# Designing an antibody against the basic face of ribosomal protein L38e

The site on archaeal 50S ribosomal protein L38e posed a problem of charge. Its strands and loops were crowded with lysine and arginine, whose flexible side chains combine a positive tip with a nonpolar stem, and only a few hydrophobic groups lay among them. An antibody Fv had to pair with those charges while fitting closely enough to displace water.

Target sequence: MPREIFSTEEFLKLAENAYHCRVKRTKDTVKLKLRTKKILYTYKTDPSAAEQLIKQINCDIIEL

Starting Fv: VH: QVQLQESGPGLVKPSETLSLTCTVSGGMDKKKYYLYTWIRQSPGKGLEWIGHITVDGDTDYNPSLKSRLTISIDTSKTQFSLKLSSVTAADTAIYYCVRTDDATMPTIWGQGTMVTVSS VL: DIQMTQSPSSLSASVGDRVTITCQASQDIDDHFNWYQQKPGKAPKLLIYDADVLQTGVPSRFSGSGSGTDFTFTISSLQPEDIATYFCQHNFDVPYAFGGGTKVEIK

Predicted complex (target, then binder):
Amino acid sequence: MPREIFSTEEFLKLAENAYHCRVKRTKDTVKLKLRTKKILYTYKTDPSAAEQLIKQINCDIIEL
Amino acid sequence: QVQLQESGPGLVKPSETLSLTCTVSGGMDKKKYYLYTWIRQSPGKGLEWIGHITVDGDTDYNPSLKSRLTISIDTSKTQFSLKLSSVTAADTAIYYCVRTDDATMPTIWGQGTMVTVSS
Amino acid sequence: DIQMTQSPSSLSASVGDRVTITCQASQDIDDHFNWYQQKPGKAPKLLIYDADVLQTGVPSRFSGSGSGTDFTFTISSLQPEDIATYFCQHNFDVPYAFGGGTKVEIK
């Protein structure tokens, strides 16, 4: 079940219990997708913010 | 290499229960977000998602089938199963077992098994 | 429930042609959308997931685009081995659903 999230703070909190984070890069946007058991959380942000968030999370990173 | 194989009777009488087993060779991954899935295909309805189960036993069923449907998993035998009760000709289809991760990671399909509902 | 409307239902093209297939979702599904190929007598094979991400081992002549409700699948240069039926599918929320399929033939 997918769910979109809109805050950096919520993203970082949910990332603590995620199995992995999938990174989908488009021209102007990066989608960071946190795989939890039942919910796939999507956070959309700009490329520079995404790079900073990826450095802060501890789960496995999967580049799409 | 993980492979999925459907098994069960190819002919089922109307009103009886269709029962299929999917054997997962190469190991049943214990990742709780993997969805062990049944999908069927018929000329009348095309491809139809039936439902799925996780290794923890959590299920989701197609509402159109839910009242007649049970999906079960046995991780010690590396198998999951489908039971569909009170079958009619509309349940005639090729049945596939599939392992997915919401279709965003590699999916693995069984070869499919034809089930015919006929007197 | 989310319906997937796929078009065309069939098409015929020459080797080397560009082929385009479309699919529309009845609501916004972001990119929770996939394309499958099915050859006669075989199970479907995933080609593209998340609308535009090519599955490992799939030739680069296959591509997908779209987000929201409108999705496009393209074969840039049709090859003889691409004779198959192609299906779209959403995995946004249960029940998951497939499009009606597009049968692609060589003339």

All structures and changes in binding described here were computed, and none was checked by experiment. Numbering runs sequentially along each chain, without an antibody scheme. Binder residues are labelled heavy or light, and all others belong to the target.

Initially, light-chain aspartates faced target Lys24, Lys31, Lys33 and Lys44, while heavy-chain aspartates faced Arg35, Lys37 and Lys38. Each round was compared with the baseline, the best design up to that point.

## 1. Light Asp30 and Asp50

Changing light Asp30 to Leu and light Asp50 to Leu was predicted to be deleterious. Light position 30, in CDR-L1, gave up salt bridges to target Lys31 and Lys44 and only grazed Arg3 and Glu4. Light position 50, in CDR-L2, kept its backbone hydrogen bond to Lys24 but traded a salt bridge with Lys33 for nonpolar contact. New CDR-L3 contacts with Arg3 apparently could not replace the lost charge pairs.

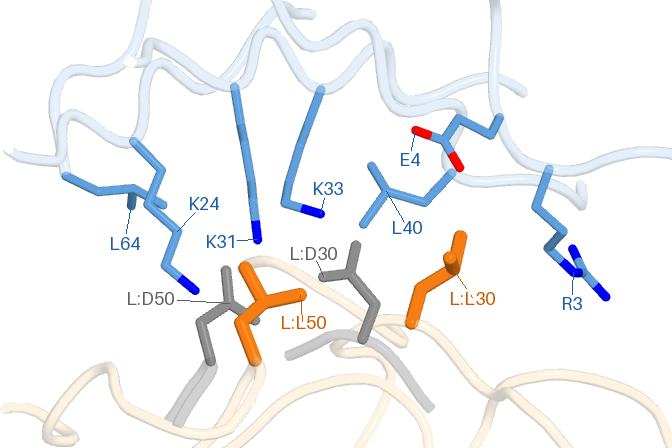
Light Asp30 to Leu and light Asp50 to Leu near target Lys24, Lys31 and Lys33, with old side chains gray, new ones orange and target residues blue. Throughout, dashed lines are the polar contacts of just the one model drawn; the description keeps to bonds found in a majority of the models.

## 2. Heavy Asp56 and light His32

Heavy Asp56 to Gln with light His32 to Tyr came out ahead in the prediction. In CDR-H2, the glutamine still lay against target Lys37, though without the salt bridge. In CDR-L1, the tyrosine extended the histidine's contact with Pro2 to Lys33 and Leu40. The larger ring plausibly covered this partly nonpolar patch better, but the mutations were not tested separately. Both entered the baseline.

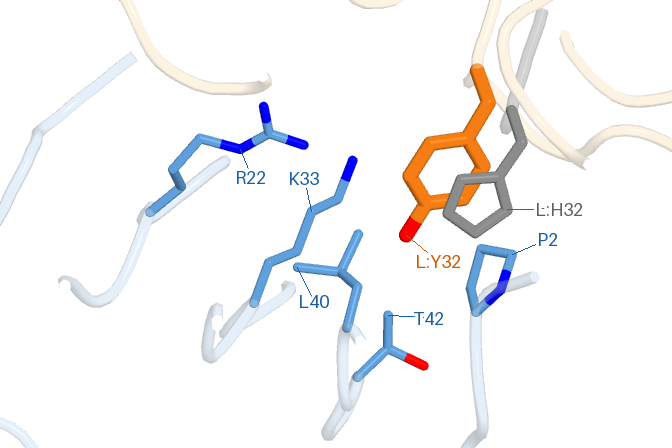
Light His32 to Tyr beside target Pro2, Lys33 and Leu40.

## 3. Light Asp30 and Asp52

The modelled interface deteriorated with light Asp30 to Gln and light Asp52 to Glu. The glutamate preserved the CDR-L2 salt bridge to target Lys24. The neutral glutamine, however, replaced bridges to Lys31 and Lys44 with a hydrogen bond to Lys31, and neighbouring light Asp31 lost its bridge to that lysine. Polarity seemed a poor substitute for charge here.

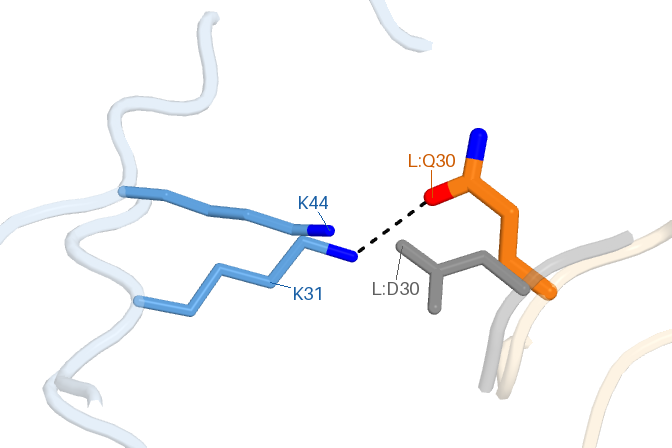
Light Asp30 to Gln with target Lys31 and Lys44.

## 4. Light Tyr32 and Tyr49

Light Tyr32 to Asp, together with light Tyr49 to Lys, was expected to hurt badly. The aspartate formed salt bridges with target Arg22 and Lys33 but abandoned Pro2 and Leu40, and light Asp50 lost its own bridge to Lys33. At the framework position, lysine dropped the tyrosine's contact with Leu64. The new charge pairs probably could not repay the removal of both rings.

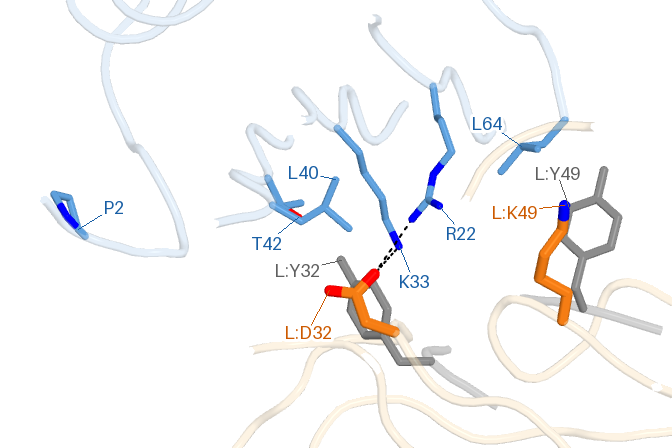
Light Tyr32 to Asp and light Tyr49 to Lys among target Pro2, Arg22, Lys33, Leu40 and Leu64.

## 5. Heavy Tyr33 and light Asp30

A design carrying heavy Tyr33 to His and light Asp30 to Glu fell behind in the prediction. The CDR-H1 histidine retained contact with target Tyr19 and Arg35 and added Lys37, including a hydrogen bond to its backbone. The glutamate paired with Lys31 but no longer with Lys44, and light Tyr32 lost touch with Lys33. Side-chain length may therefore have mattered at light position 30, even with the charge preserved.

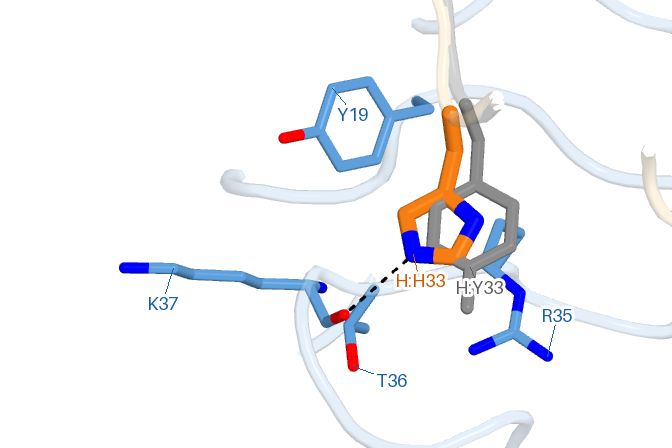
Heavy Tyr33 to His near target Tyr19, Arg35 and Lys37.

## 6. Heavy Asp102 and light Asp30

Heavy Asp102 to Leu with light Asp30 to Glu was predicted to be strongly deleterious. The CDR-H3 aspartate had nestled against target Arg22 and Arg35, forming a salt bridge with the latter. Leucine kept only the backbone hydrogen bond to Arg22, while the glutamate again missed Lys44. Round 5 shared that glutamate and suffered less, suggesting that the leucine poorly suited its arginine neighbours.

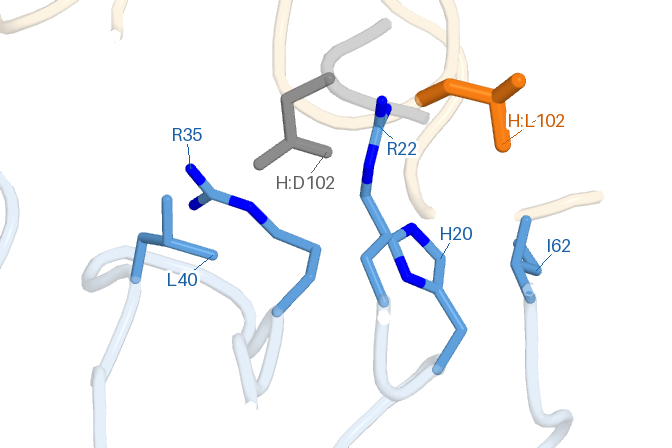
Heavy Asp102 to Leu near target His20, Arg22 and Arg35.

## 7. Heavy Asp58 and light Phe92

With heavy Asp58 to Phe and light Phe92 to Gly, the modelled interface deteriorated sharply. The CDR-H2 aspartate had only brushed target Lys37 and Lys38 in this baseline, and its replacement rested against Lys38. In CDR-L3, glycine surrendered nearly all contact with Met1 and Pro2. Uncovering that nonpolar terminus was a likely cost, although removing an acid near lysines may also have contributed.

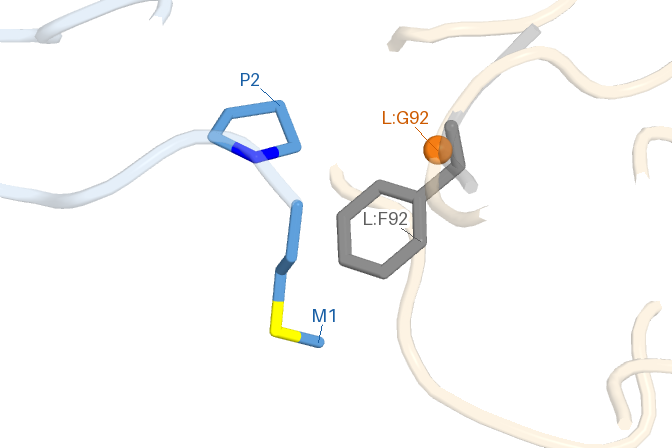
Light Phe92 to Gly beside target Met1 and Pro2.

## 8. Light Asp31

On its own, light Asp31 to Leu was expected to hurt. This CDR-L1 carboxylate had bridged target Lys24, Lys31 and Lys33, whereas leucine merely leaned on Lys24. Nearby pairings shifted too: light Asp30 lost Lys44, and light Asp50 switched its salt bridge from Lys33 to Lys24. The aspartate appeared to help organize the whole lysine cluster.

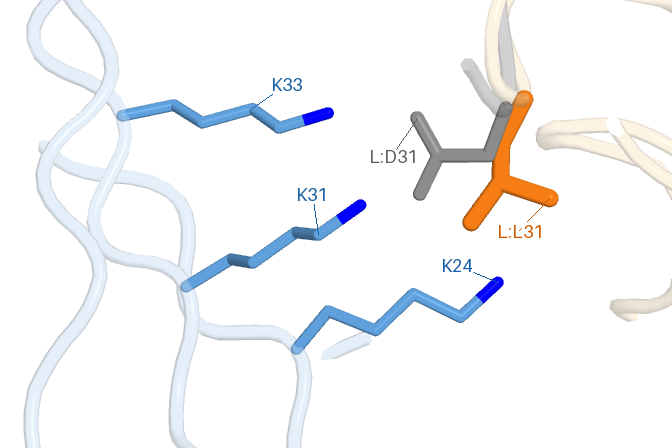
Light Asp31 to Leu amid target Lys24, Lys31 and Lys33.

## 9. Heavy Gln56 and light Tyr32

Heavy Gln56 to Tyr plus light Tyr32 to Asp came out far behind in the prediction. The new tyrosine contacted target Tyr19 instead of Lys37. The aspartate paired with Lys33 but left Pro2 and Leu40, and CDR-L3 lost its hold on Met1. Those losses echoed round 4, strengthening the inference that light position 32 benefited more from a ring than from a charge.

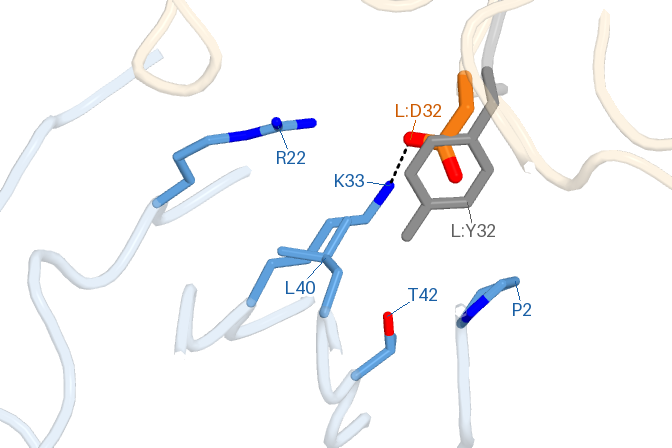
Light Tyr32 to Asp near target Pro2, Lys33 and Leu40.

## 10. Heavy Leu35 and light Val53

The combination of heavy Leu35 to Asp and light Val53 to Ile was predicted to be beneficial. In CDR-L2, valine had scarcely reached target Lys24, while the longer isoleucine settled against both Lys24 and Leu64. Heavy position 35, in CDR-H1, made no persistent target contact either way, though heavy Asp102 gained a hydrogen bond to His20. Closer nonpolar fit and added negative charge were both possible causes. Both mutations were carried forward.

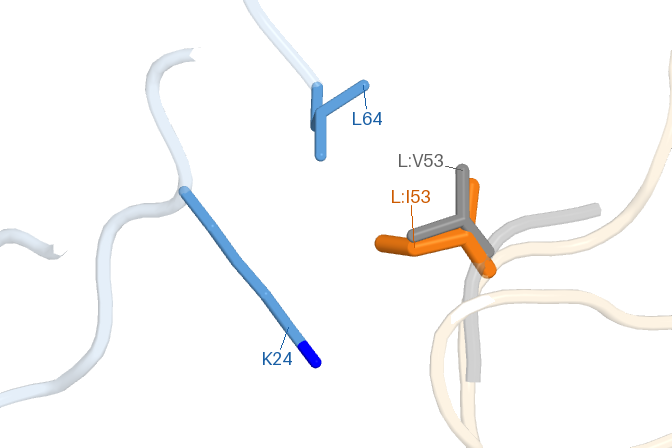
Light Val53 to Ile with target Lys24 and Leu64.

## 11. Light Phe92

Light Phe92 to Tyr was predicted to be neutral. Either ring covered target Met1 and Pro2, and the added hydroxyl found no new partner, consistent with the ring supplying the useful contact. The baseline kept phenylalanine.

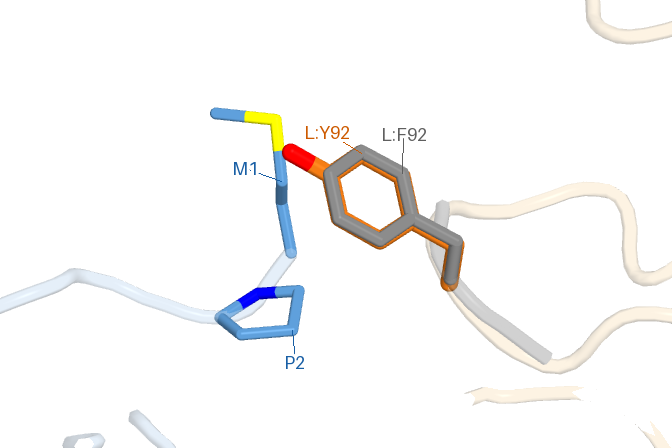
Light Phe92 to Tyr beside target Met1 and Pro2.

## 12. Heavy Pro106

The modelled interface improved with heavy Pro106 to Arg, which joined the baseline. Neither side chain at this CDR-H3 position made lasting contact with the target, although heavy Asp58 gained a salt bridge to Lys37 elsewhere. The contacts did not explain why adding a positive charge helped. An indirect effect on loop shape was one possibility.

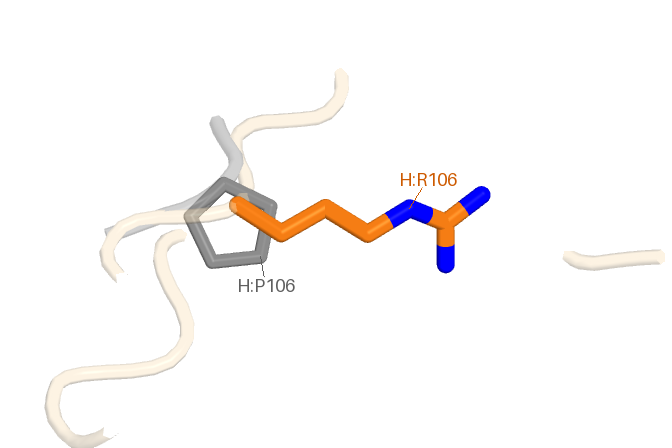
Heavy Pro106 to Arg, with no target residue near enough to be drawn.

## 13. Heavy Asp102 and light Ile53

Heavy Asp102 to Tyr and light Ile53 to Thr were together expected to hurt substantially. The tyrosine only skimmed target His20 and Arg22, forfeiting hydrogen bonds to both and the salt bridge to Arg35. The smaller, polar threonine lost Lys24 and Leu64. Either mutation could have been costly, but the result agreed with round 6 in favouring a compact acid at heavy position 102.

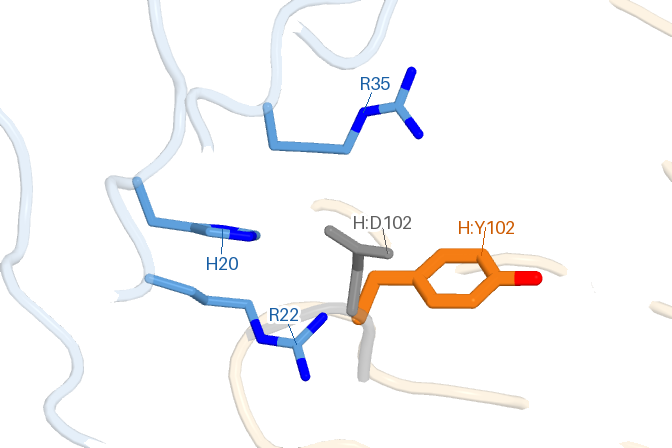
Heavy Asp102 to Tyr near target His20, Arg22 and Arg35.

## 14. Heavy Tyr33 and light Phe92

Pairing heavy Tyr33 to Leu with light Phe92 to Asn left the design behind in the prediction. Leucine still met target Tyr19 and Arg35 but not Lys37, and asparagine hardly reached Met1 and Pro2. Heavy Ala103 also lost contact with Ile62. Both mutations removed broad aromatic surfaces, which probably loosened the fit.

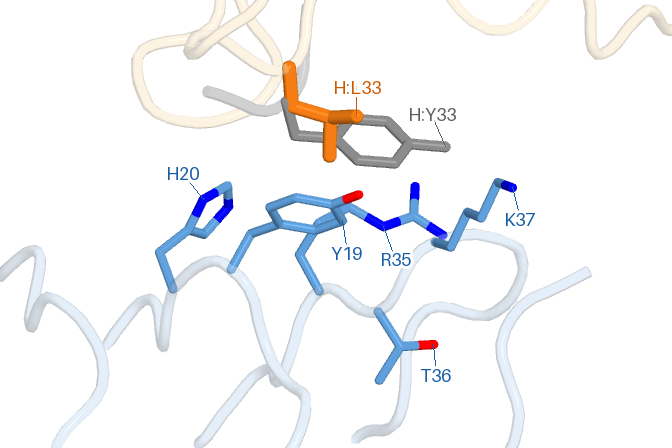
Heavy Tyr33 to Leu near target Tyr19, Arg35 and Lys37.

## 15. Heavy Lys31 and light Asp50

Heavy Lys31 to Val with light Asp50 to Trp was predicted to be highly deleterious. The CDR-H1 mutation removed only a marginal contact with target Tyr19. Tryptophan spread across Arg22, Lys33, Leu40 and Leu64 but sacrificed the aspartate's salt bridges to Arg22 and Lys33. Heavy Tyr33 also lost Arg35 and Lys37. As in round 1, nonpolar contact seemed unable to replace the charge at light position 50.

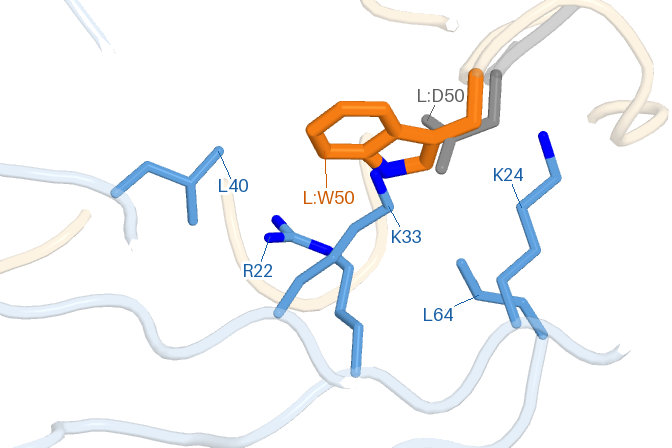
Light Asp50 to Trp among target Arg22, Lys24, Lys33, Leu40 and Leu64.

## 16. Light Asp50 and Ile53

Light Asp50 to Arg, combined with light Ile53 to Val, came out far behind in the prediction. The complex could not be modelled reliably, so its contacts remained uncertain. Repulsion was a reasonable guess, since arginine replaced an acid that had paired with target Arg22 and Lys33. Valine, by contrast, had been accommodated in earlier baselines.

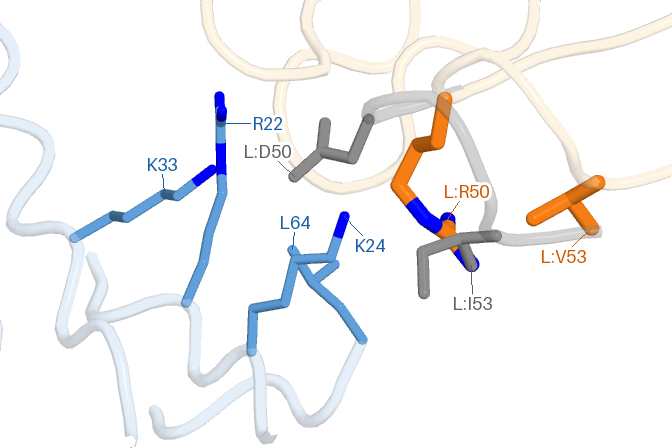
Light Asp50 to Arg and light Ile53 to Val with target Arg22, Lys24, Lys33 and Leu64, in an uncertain arrangement.

## 17. Light Tyr32 and Phe92

Light Tyr32 to Asn alongside light Phe92 to Tyr was expected to hurt. Asparagine kept target Pro2 but lost Lys33 and Leu40, while the new tyrosine kept Pro2 but lost Met1. Because the latter mutation had been neutral alone in round 11, the missing ring at light position 32 was the likelier cause.

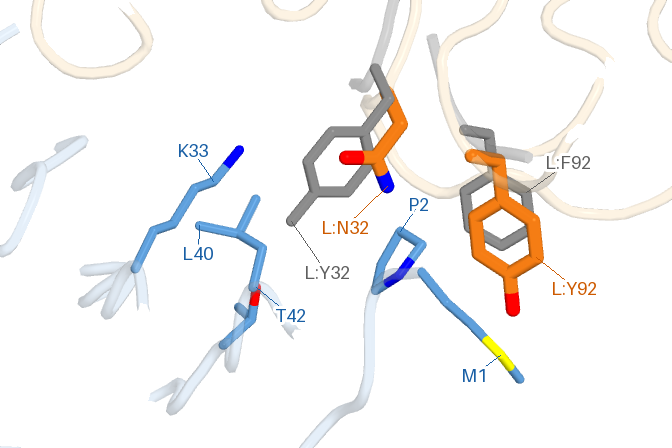
Light Tyr32 to Asn and light Phe92 to Tyr near target Met1, Pro2, Lys33 and Leu40.

## 18. Heavy Ala103

Heavy Ala103 to Trp made the modelled interface deteriorate severely. The CDR-H3 alanine had fitted against target His20 and Ile62, with a backbone hydrogen bond to Arg22. Tryptophan lay against Asp60 and Ile62 instead and lost that bond. Heavy Tyr33 lost Arg35 and Lys37, and heavy Gln56 also lost Lys37, suggesting that the bulky ring pushed the heavy chain out of place.

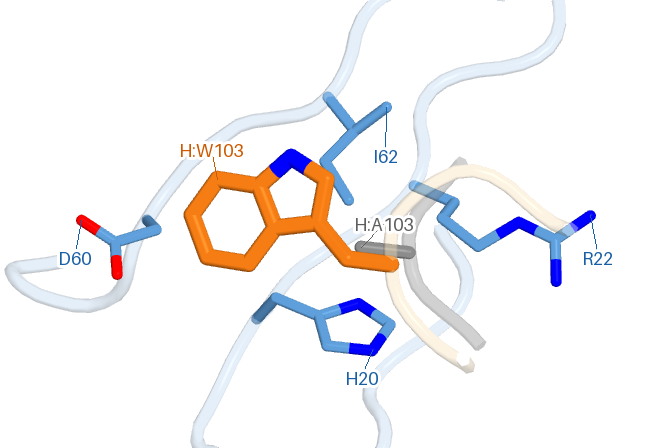
Heavy Ala103 to Trp near target His20, Arg22, Asp60 and Ile62.

## What the predictions favoured

The best design was the baseline from round 12, carrying heavy Leu35 to Asp, Asp56 to Gln and Pro106 to Arg, with light His32 to Tyr and Val53 to Ile. Its interface was confidently modelled, and it came out far ahead of the start in the prediction.

Final Fv: VH: QVQLQESGPGLVKPSETLSLTCTVSGGMDKKKYYDYTWIRQSPGKGLEWIGHITVQGDTDYNPSLKSRLTISIDTSKTQFSLKLSSVTAADTAIYYCVRTDDATMRTIWGQGTMVTVSS VL: DIQMTQSPSSLSASVGDRVTITCQASQDIDDYFNWYQQKPGKAPKLLIYDADILQTGVPSRFSGSGSGTDFTFTISSLQPEDIATYFCQHNFDVPYAFGGGTKVEIK

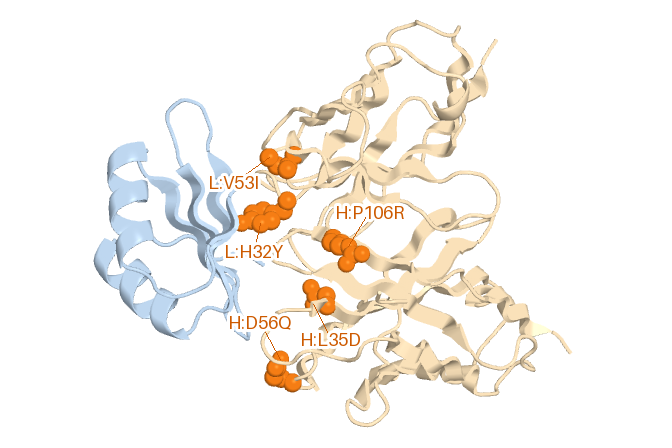
The final complex, with the target pale blue, the binder pale orange and side chains that differ from the start as orange spheres.

The predictions favoured aspartates wherever the target's charges converged: light positions 30, 31 and 50 against Arg22, Lys24, Lys31, Lys33 and Lys44, and heavy position 102 against His20 and Arg35. Light Asp52 and heavy Asp58 supplied further salt bridges.

Around those charges, the models preferred well-fitted rings and nonpolar groups: light Tyr32 over Pro2, Lys33 and Leu40, Phe or Tyr at light position 92 over Met1 and Pro2, heavy Tyr33 along Tyr19, Arg35 and Lys37, and light Ile53 beside Leu64. Heavy position 103 favoured small alanine over tryptophan. Many of these preferences rested on paired mutations, and heavy Asp35 and Arg106 had no direct contact to explain their roles.

The changes to avoid, by these predictions, were neutralizing or reversing the central acids, lengthening light Asp30, trading interface rings for small or charged side chains, and crowding the place where the CDR-H3 backbone met target Arg22.